Q: A histidine sits on a strand at one edge of a binding site on PqqD, the peptide chaperone of pyrroloquinoline quinone biosynthesis, here from a Vulcanimicrobiota bacterium. The target sequence is: MTAPSRPQLGKGVKLRHDRDGGVMLLVPEGALVLNPPAAMALGLVDGKRTLSEIVDAVVERFDVAPDRAADDIGTLLDRLAERGFILPAANEAS

The binder is a nanobody, starting as: EVQLVESGGGLVQAGGSLRLSCAASGSIDDALFVGWYRQAPGKQRVVVASIAGRGTPDYSNSVKGRFTISRDNAKNTVYLQMNSLKPEDTAVYYCWLFYSGGREYWGQGTQVTVSS

The two are predicted to dock like this:
Amino acid sequence: MTAPSRPQLGKGVKLRHDRDGGVMLLVPEGALVLNPPAAMALGLVDGKRTLSEIVDAVVERFDVAPDRAADDIGTLLDRLAERGFILPAANEAS
Amino acid sequence: EVQLVESGGGLVQAGGSLRLSCAASGSIDDALFVGWYRQAPGKQRVVVASIAGRGTPDYSNSVKGRFTISRDNAKNTVYLQMNSLKPEDTAVYYCWLFYSGGREYWGQGTQVTVSS
Repeated sequence: MTAPSRPQLGKGVKLRHDRDGGVMLLVPEGALVLNPPAAMALGLVDGKRTLSEIVDAVVERFDVAPDRAADDIGTLLDRLAERGFILPAANEAS
Repeated sequence: EVQLVESGGGLVQAGGSLRLSCAASGSIDDALFVGWYRQAPGKQRVVVASIAGRGTPDYSNSVKGRFTISRDNAKNTVYLQMNSLKPEDTAVYYCWLFYSGGREYWGQGTQVTVSS
């Protein structure tokens, strides 16, 4: 399943930072540790931004190649959407 | 809403040091990122240093080993210790906070000028 056009975090899915560590995505099965670009990308998942807008924002903030960022973020969001951790915006659901 | 005020900039000779401060009007503990960016005249704003959560700081290659980002939790303040300054470090330095939901905040900037 491909990621929605304006993704949002699924129910029970939250971004948190560990007391002693980096940013994590909390899911029902546990926690996923995120590298900094992935953490920012998921911080921008708000049901209002497209994948392209998320990628552009990450590229503007981090020293990463745009093509690499697009591929990595797209793959990340697709994998999360396949597991139900990312859903379409409420207005996009039928 | 969070307001950010940078301070500590100024004129310094090459090889010198400065410590920049960024005072936040609210808690920085909830930020997903804290960071410092800089913008030289006629150039784009670029990353200098950042911290995701409470993890290991990341630095641009041009400042590694010379600059240190840190925070003071009691004062809701982010710091940038700048050592071994070079003329190419001359820029306006901006504090950056990023929160979940795409909420980000920038300070007004503080000028750093490094003379040769």

How should I picture the pair?

A: That histidine is target His17, and the site runs from its strand across neighbouring helices, with the nanobody's CDR loops making most of the contacts. Numbering is sequential along each chain, not an antibody scheme. Every structure and outcome here is a model's prediction rather than an experimental result.

Q: The opening round is A52F, in CDR2, where Ala52 rests against target Pro36. Should I expect binding to stay intact or change?

A: Predicted binding changes for the better. Phe52 reaches target Val23, Asn35 and Ala39 as well as Pro36, probably filling space that alanine leaves empty. Binder Arg54 loses a hydrogen bond to target His17, but the backbone of binder Ala31 gains one. This becomes the parent sequence.

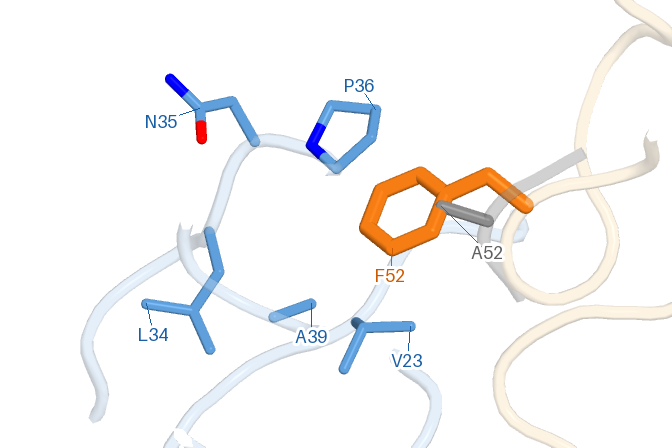
A52F beside target Val23, Asn35, Pro36 and Ala39, with the old side chain gray, the new one orange and target residues blue. Here and below, any dashes link polar atoms that lie close in one sampled model; some don't hold up in repeat predictions, and the text doesn't count them.

Q: Ser100, in CDR3, lies against target Leu15. True or false: S100E strengthens binding.

A: False; predicted binding gets weaker. Glu100 keeps that contact and adds a hydrogen bond to the Leu15 backbone, so the contacts don't explain the loss.

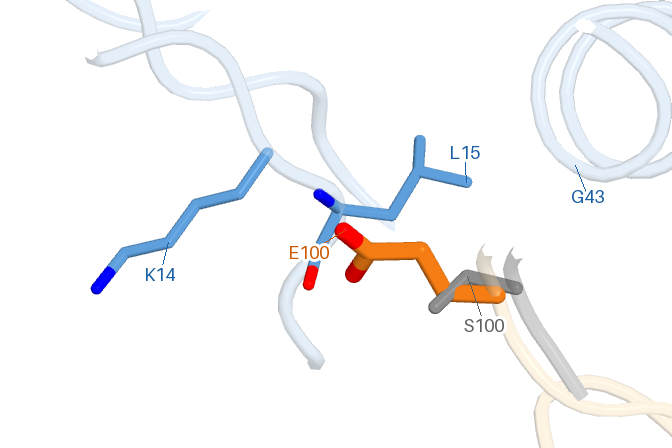
S100E with target Lys14, Leu15 and Gly43.

Q: Next is D30S/R54L/S100E. Asp30 grazes target His17, Arg54 touches target His17 and Gly21, and Ser100 meets target Leu15. What's the verdict?

A: Unfavourable, with weaker predicted binding. Ser30 and Leu54 keep the old contacts, and Glu100 again bonds to the Leu15 backbone. Binder Tyr37 loses its hydrogen bond to the backbone of target Arg61, but no single mutation can be blamed.

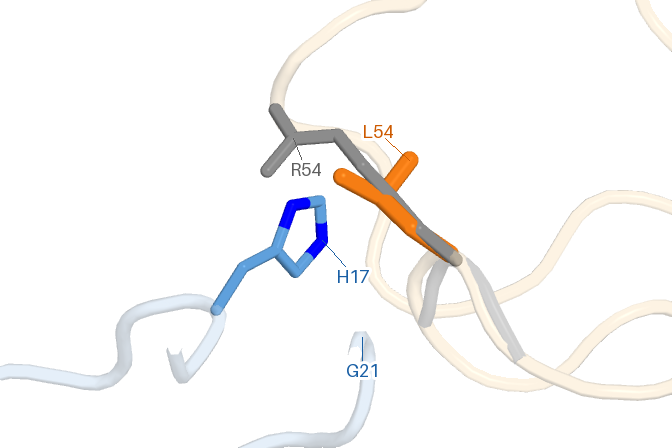
R54L with target His17 and Gly21.

Q: Gly101, in CDR3, makes a backbone hydrogen bond with target Gly43. Does G101A weaken the interaction?

A: Yes, the modelled interaction weakens. That bond survives, but neighbouring Gly102 loses its backbone bond to target Arg49. The loop may need glycine's flexibility to fit here.

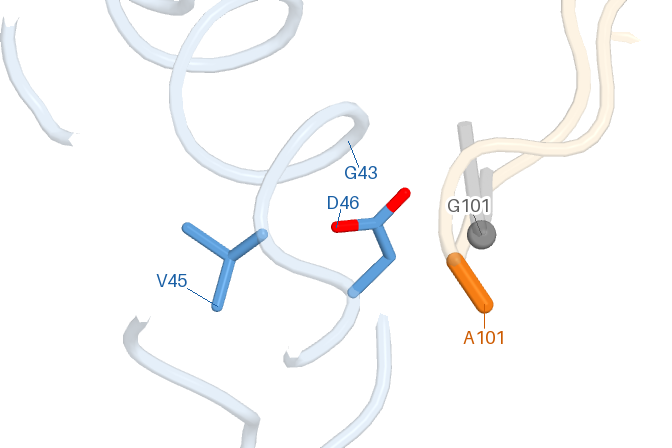
G101A with target Gly43, Val45 and Asp46.

Q: Leu32, in CDR1, leans on target Val23. Should I expect L32M to leave binding intact?

A: Expect a change for the worse. Met32 trades Val23 for target Leu15, Ala39 and Gly43. Those new contacts apparently don't repay the exchange of a branched side chain for a more flexible one.

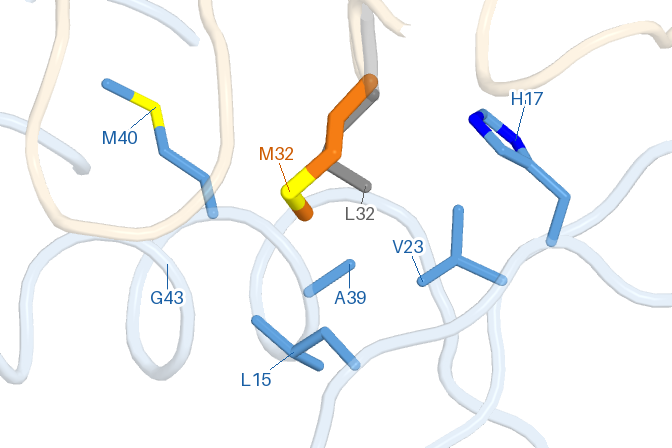
L32M among target Leu15, Val23, Ala39 and Gly43.

Q: Phe52 covers target Val23, Asn35, Pro36 and Ala39. True or false: F52W strengthens binding.

A: False; predicted binding gets much weaker. Trp52 adds target Gly22 and Leu34, but binder Gly55 loses its backbone bond to target Gly21, and Arg54 stops nestling against that glycine. The larger ring probably pushes CDR2 away from the strand.

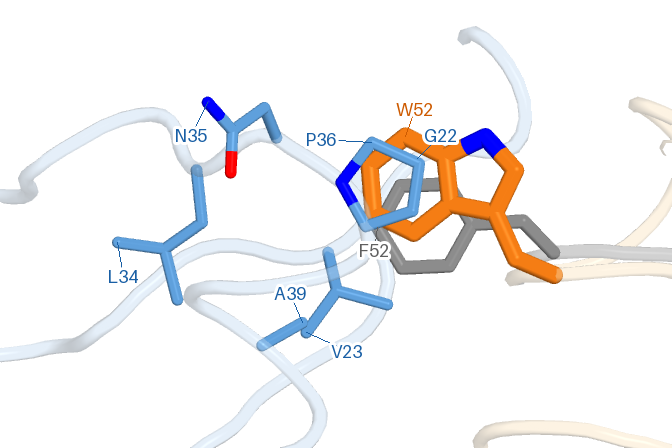
F52W with target Gly22, Val23, Leu34 and Pro36.

Q: What's the verdict on D30T/W96R/S100L? Asp30 skims target His17, Trp96 lies against target Met40 and Arg61, and Ser100 touches target Leu15.

A: Strongly unfavourable for predicted binding, with no reliable placement of the nanobody. Arg96 would bring positive charge near target Arg61, a plausible problem, though its effect isn't isolated.

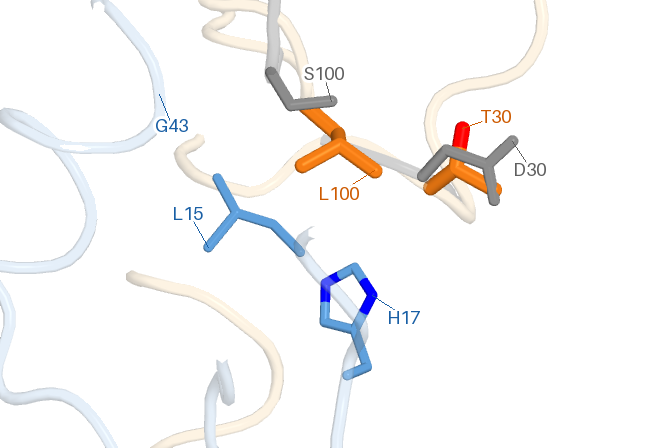
S100L and D30T laid onto the parent's pose, with target Leu15, His17 and Gly43.

Q: Now D30S/F98L/S100E. Asp30 brushes target His17, Phe98 in CDR3 covers target Met40, Gly43 and Leu44, and Ser100 meets target Leu15. Does this weaken the interaction?

A: No, the predicted interaction tightens, and all three mutations enter the parent sequence. Ser30 still only brushes His17, while Leu98 keeps Met40 and Leu44. Glu100 bonds to the Leu15 backbone and now forms a salt bridge with target Arg16. Binder Glu104 pairs with target Arg49, though Tyr37 loses its backbone bond to target Arg61. CDR3 may be seated better, but this round can't divide the credit.

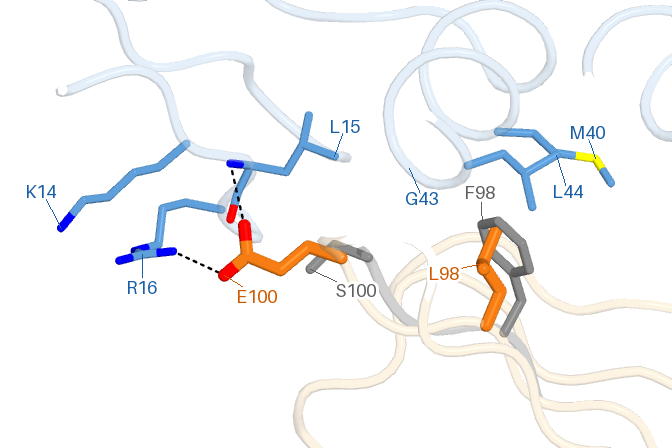
F98L and S100E with target Leu15, Arg16, Met40 and Leu44.

Q: Leu98 sits on target Met40 and Leu44. Should I expect the reversal, L98F, to change binding?

A: Yes, predicted binding changes greatly for the worse. Phe98 regains target Gly43 and the Tyr37 bond returns, but the bridge from binder Glu104 to target Arg49 goes. This isolates leucine as important in this background, perhaps because it lets CDR3 settle better against the helix.

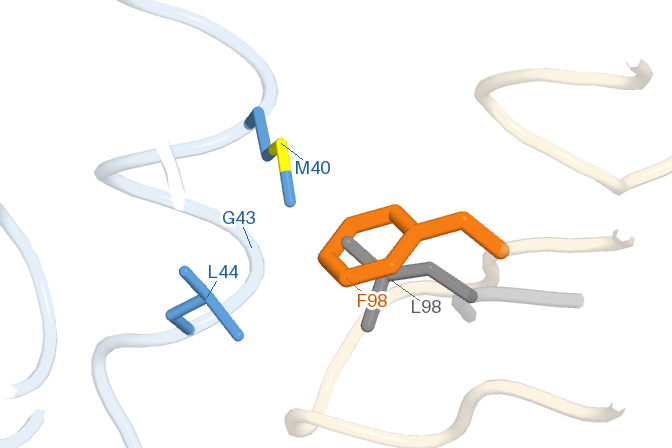
L98F with target Met40, Gly43 and Leu44.

Q: In this parent, Phe52 touches target Gly22, Val23, Asn35, Pro36 and Ala39. True or false: F52Y strengthens binding.

A: False; predicted binding is essentially unchanged. Tyr52 keeps most of those contacts and hydrogen-bonds to the backbones of target Val23 and Leu34. Those bonds may merely repay the cost of taking its hydroxyl out of water. Phe52 stays.

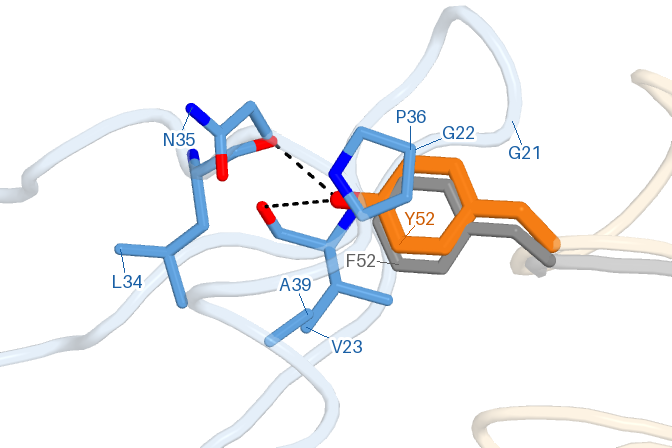
F52Y with target Val23, Leu34, Pro36 and Ala39.

Q: What's the verdict on L98A, at the leucine resting on target Met40 and Leu44?

A: Unfavourable, with far weaker predicted binding. Ala98 hardly reaches Met40 and loses Leu44. This hydrophobic patch seems to need more than alanine offers, yet less bulk than phenylalanine.

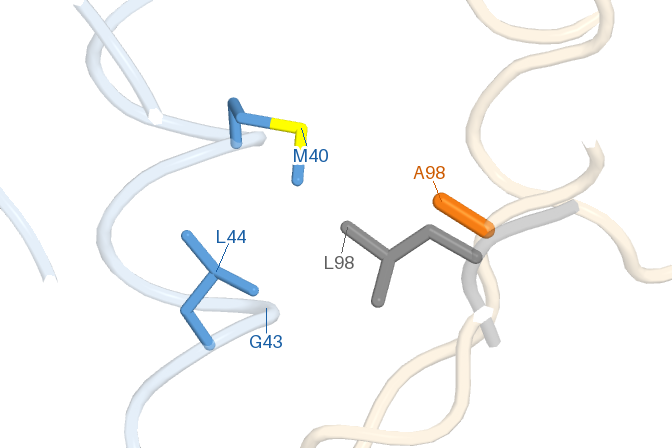
L98A with target Met40, Gly43 and Leu44.

Q: Take G55S/L98E/Y99H. Gly55 bonds to the backbone of target Gly21, Leu98 contacts target Met40 and Leu44, and Tyr99 grazes target Gly43. Does it weaken the interaction?

A: Yes, severely in the prediction, and no trustworthy pose emerges. A charged glutamate should suit that hydrophobic patch poorly, but the other mutations may contribute.

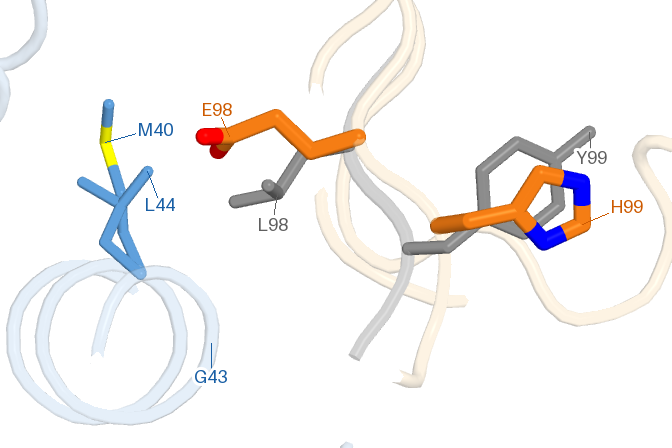
L98E and Y99H laid onto the parent's pose, with target Met40, Gly43 and Leu44.

Q: Leu32 now touches target Leu15 and Val23. Should I expect L32I to leave binding intact?

A: Yes, predicted binding stays about the same. Ile32 keeps Val23 but loses Leu15, while binder Tyr37 regains its bond to target Arg61 and Leu98 reaches target Gly43. Either branched side chain seems to serve, and the parent keeps leucine.

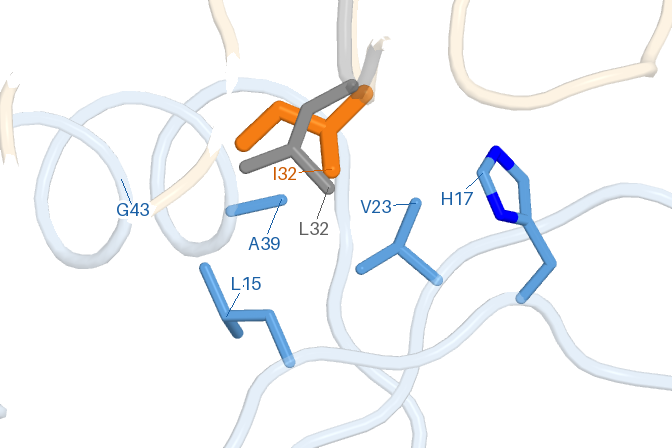
L32I with target Leu15, Val23 and Ala39.

Q: Phe33, in CDR1, contacts target Pro36, Ala39, Met40 and Phe62. Phe52 spans target Gly22 to Ala39, and Trp96 meets target Met40 and Arg61. True or false: F33L/F52N/W96Q strengthens binding.

A: False; predicted binding is far weaker, and the nanobody's position is uncertain. Removing these aromatic rings together probably strips much of the hydrophobic core, though their separate shares are unknown.

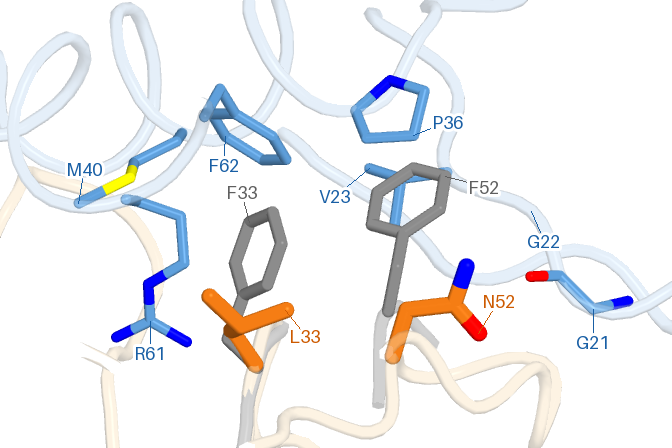
F52N and F33L laid onto the parent's pose, with target Val23, Pro36, Met40 and Phe62.

Q: What's the verdict on S50Q/F52V/G102Y? Ser50 has no consistent target contact, Phe52 fills the space by target Val23 and Pro36, and Gly102's backbone bonds to target Gly43 and Arg49.

A: Very unfavourable for predicted binding, with no dependable pose. Shrinking residue 52 or crowding CDR3 could each hurt, but this combination can't separate them from S50Q.

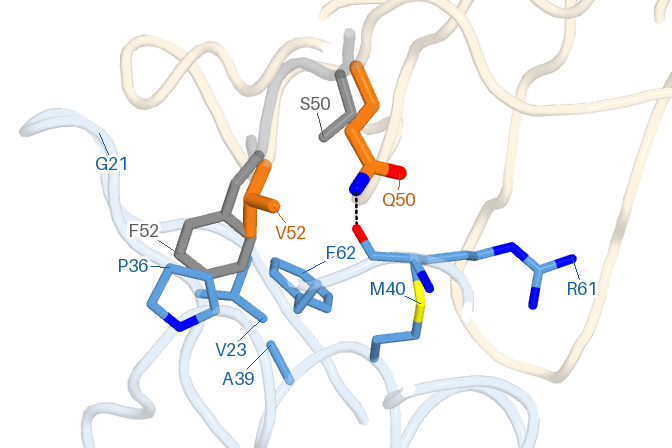
F52V and S50Q with target Val23, Pro36, Met40 and Arg61.

Q: Does F52V alone weaken the interaction, given that Phe52 touches target Gly22, Val23, Asn35, Pro36 and Ala39?

A: Yes, the computed interaction weakens, though less than in the triple mutant. Val52 retains only Val23 and Pro36, and probably underfills the space.

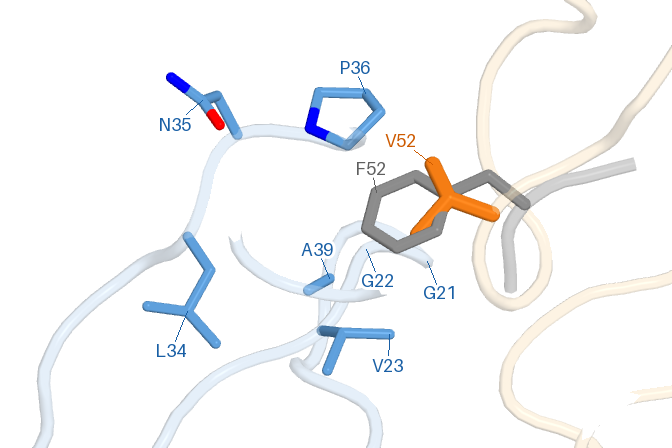
F52V with target Gly22, Val23, Asn35, Pro36 and Ala39.

Q: Arg54, in CDR2, lies against target Gly21 and shares a backbone bond with it. Should I expect R54E to change binding?

A: Yes, predicted binding changes for the better. Glu54 keeps the backbone bond, touches target His17 and hydrogen-bonds to it. Elsewhere, binder Asp58 forms a salt bridge with target Arg61, which Tyr37 and Trp96 no longer press against. An acid plausibly suits a strand carrying histidine and arginine. R54E joins the parent sequence.

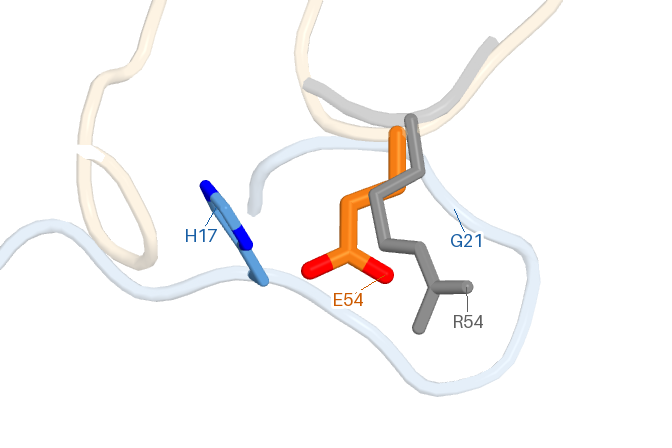
R54E with target His17 and Gly21.

Q: Which design comes out best overall?

A: The one carrying D30S/A52F/R54E/F98L/S100E, with a confidently modelled interface and far better predicted binding than the start: EVQLVESGGGLVQAGGSLRLSCAASGSIDSALFVGWYRQAPGKQRVVVASIFGEGTPDYSNSVKGRFTISRDNAKNTVYLQMNSLKPEDTAVYYCWLLYEGGREYWGQGTQVTVSS

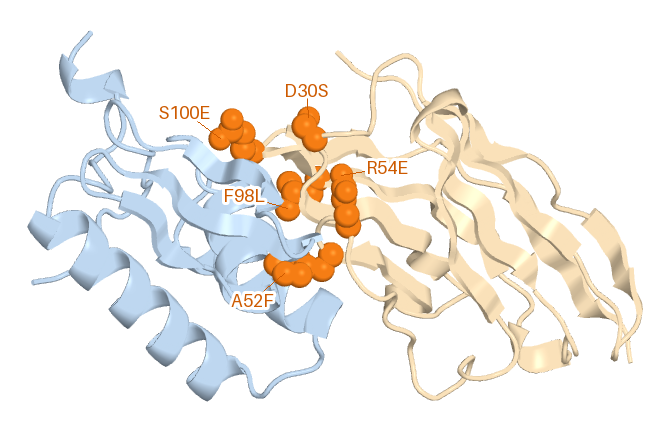
The final complex, with the target pale blue, the binder pale orange and side chains that differ from the start as orange spheres.

Q: What does this target want from a binder?

A: The predictions favor a hydrophobic core of well-matched sizes. Binder position 52 needs phenylalanine or tyrosine beside target Val23 and Pro36, and position 98 does best with leucine on target Met40 and Leu44. Position 32 takes leucine or isoleucine against target Val23. Phe33 and Trp96 also cover target Met40, though neither is tested alone.

Around that core, they favor acids: binder Glu54 at target His17, with Asp58, Glu100 and Glu104 facing target Arg61, Arg16 and Arg49 respectively. Only Glu54 shows a benefit in isolation, and Glu100 alone is unfavourable in a parent with Phe98. Keep the backbone bonds from binder Gly55 to target Gly21, and from binder Gly101 and Gly102 to target Gly43. Avoid tryptophan or small residues at 52, phenylalanine or alanine at 98, methionine at 32 and alanine at 101, and don't assume that extra contacts mean a better fit.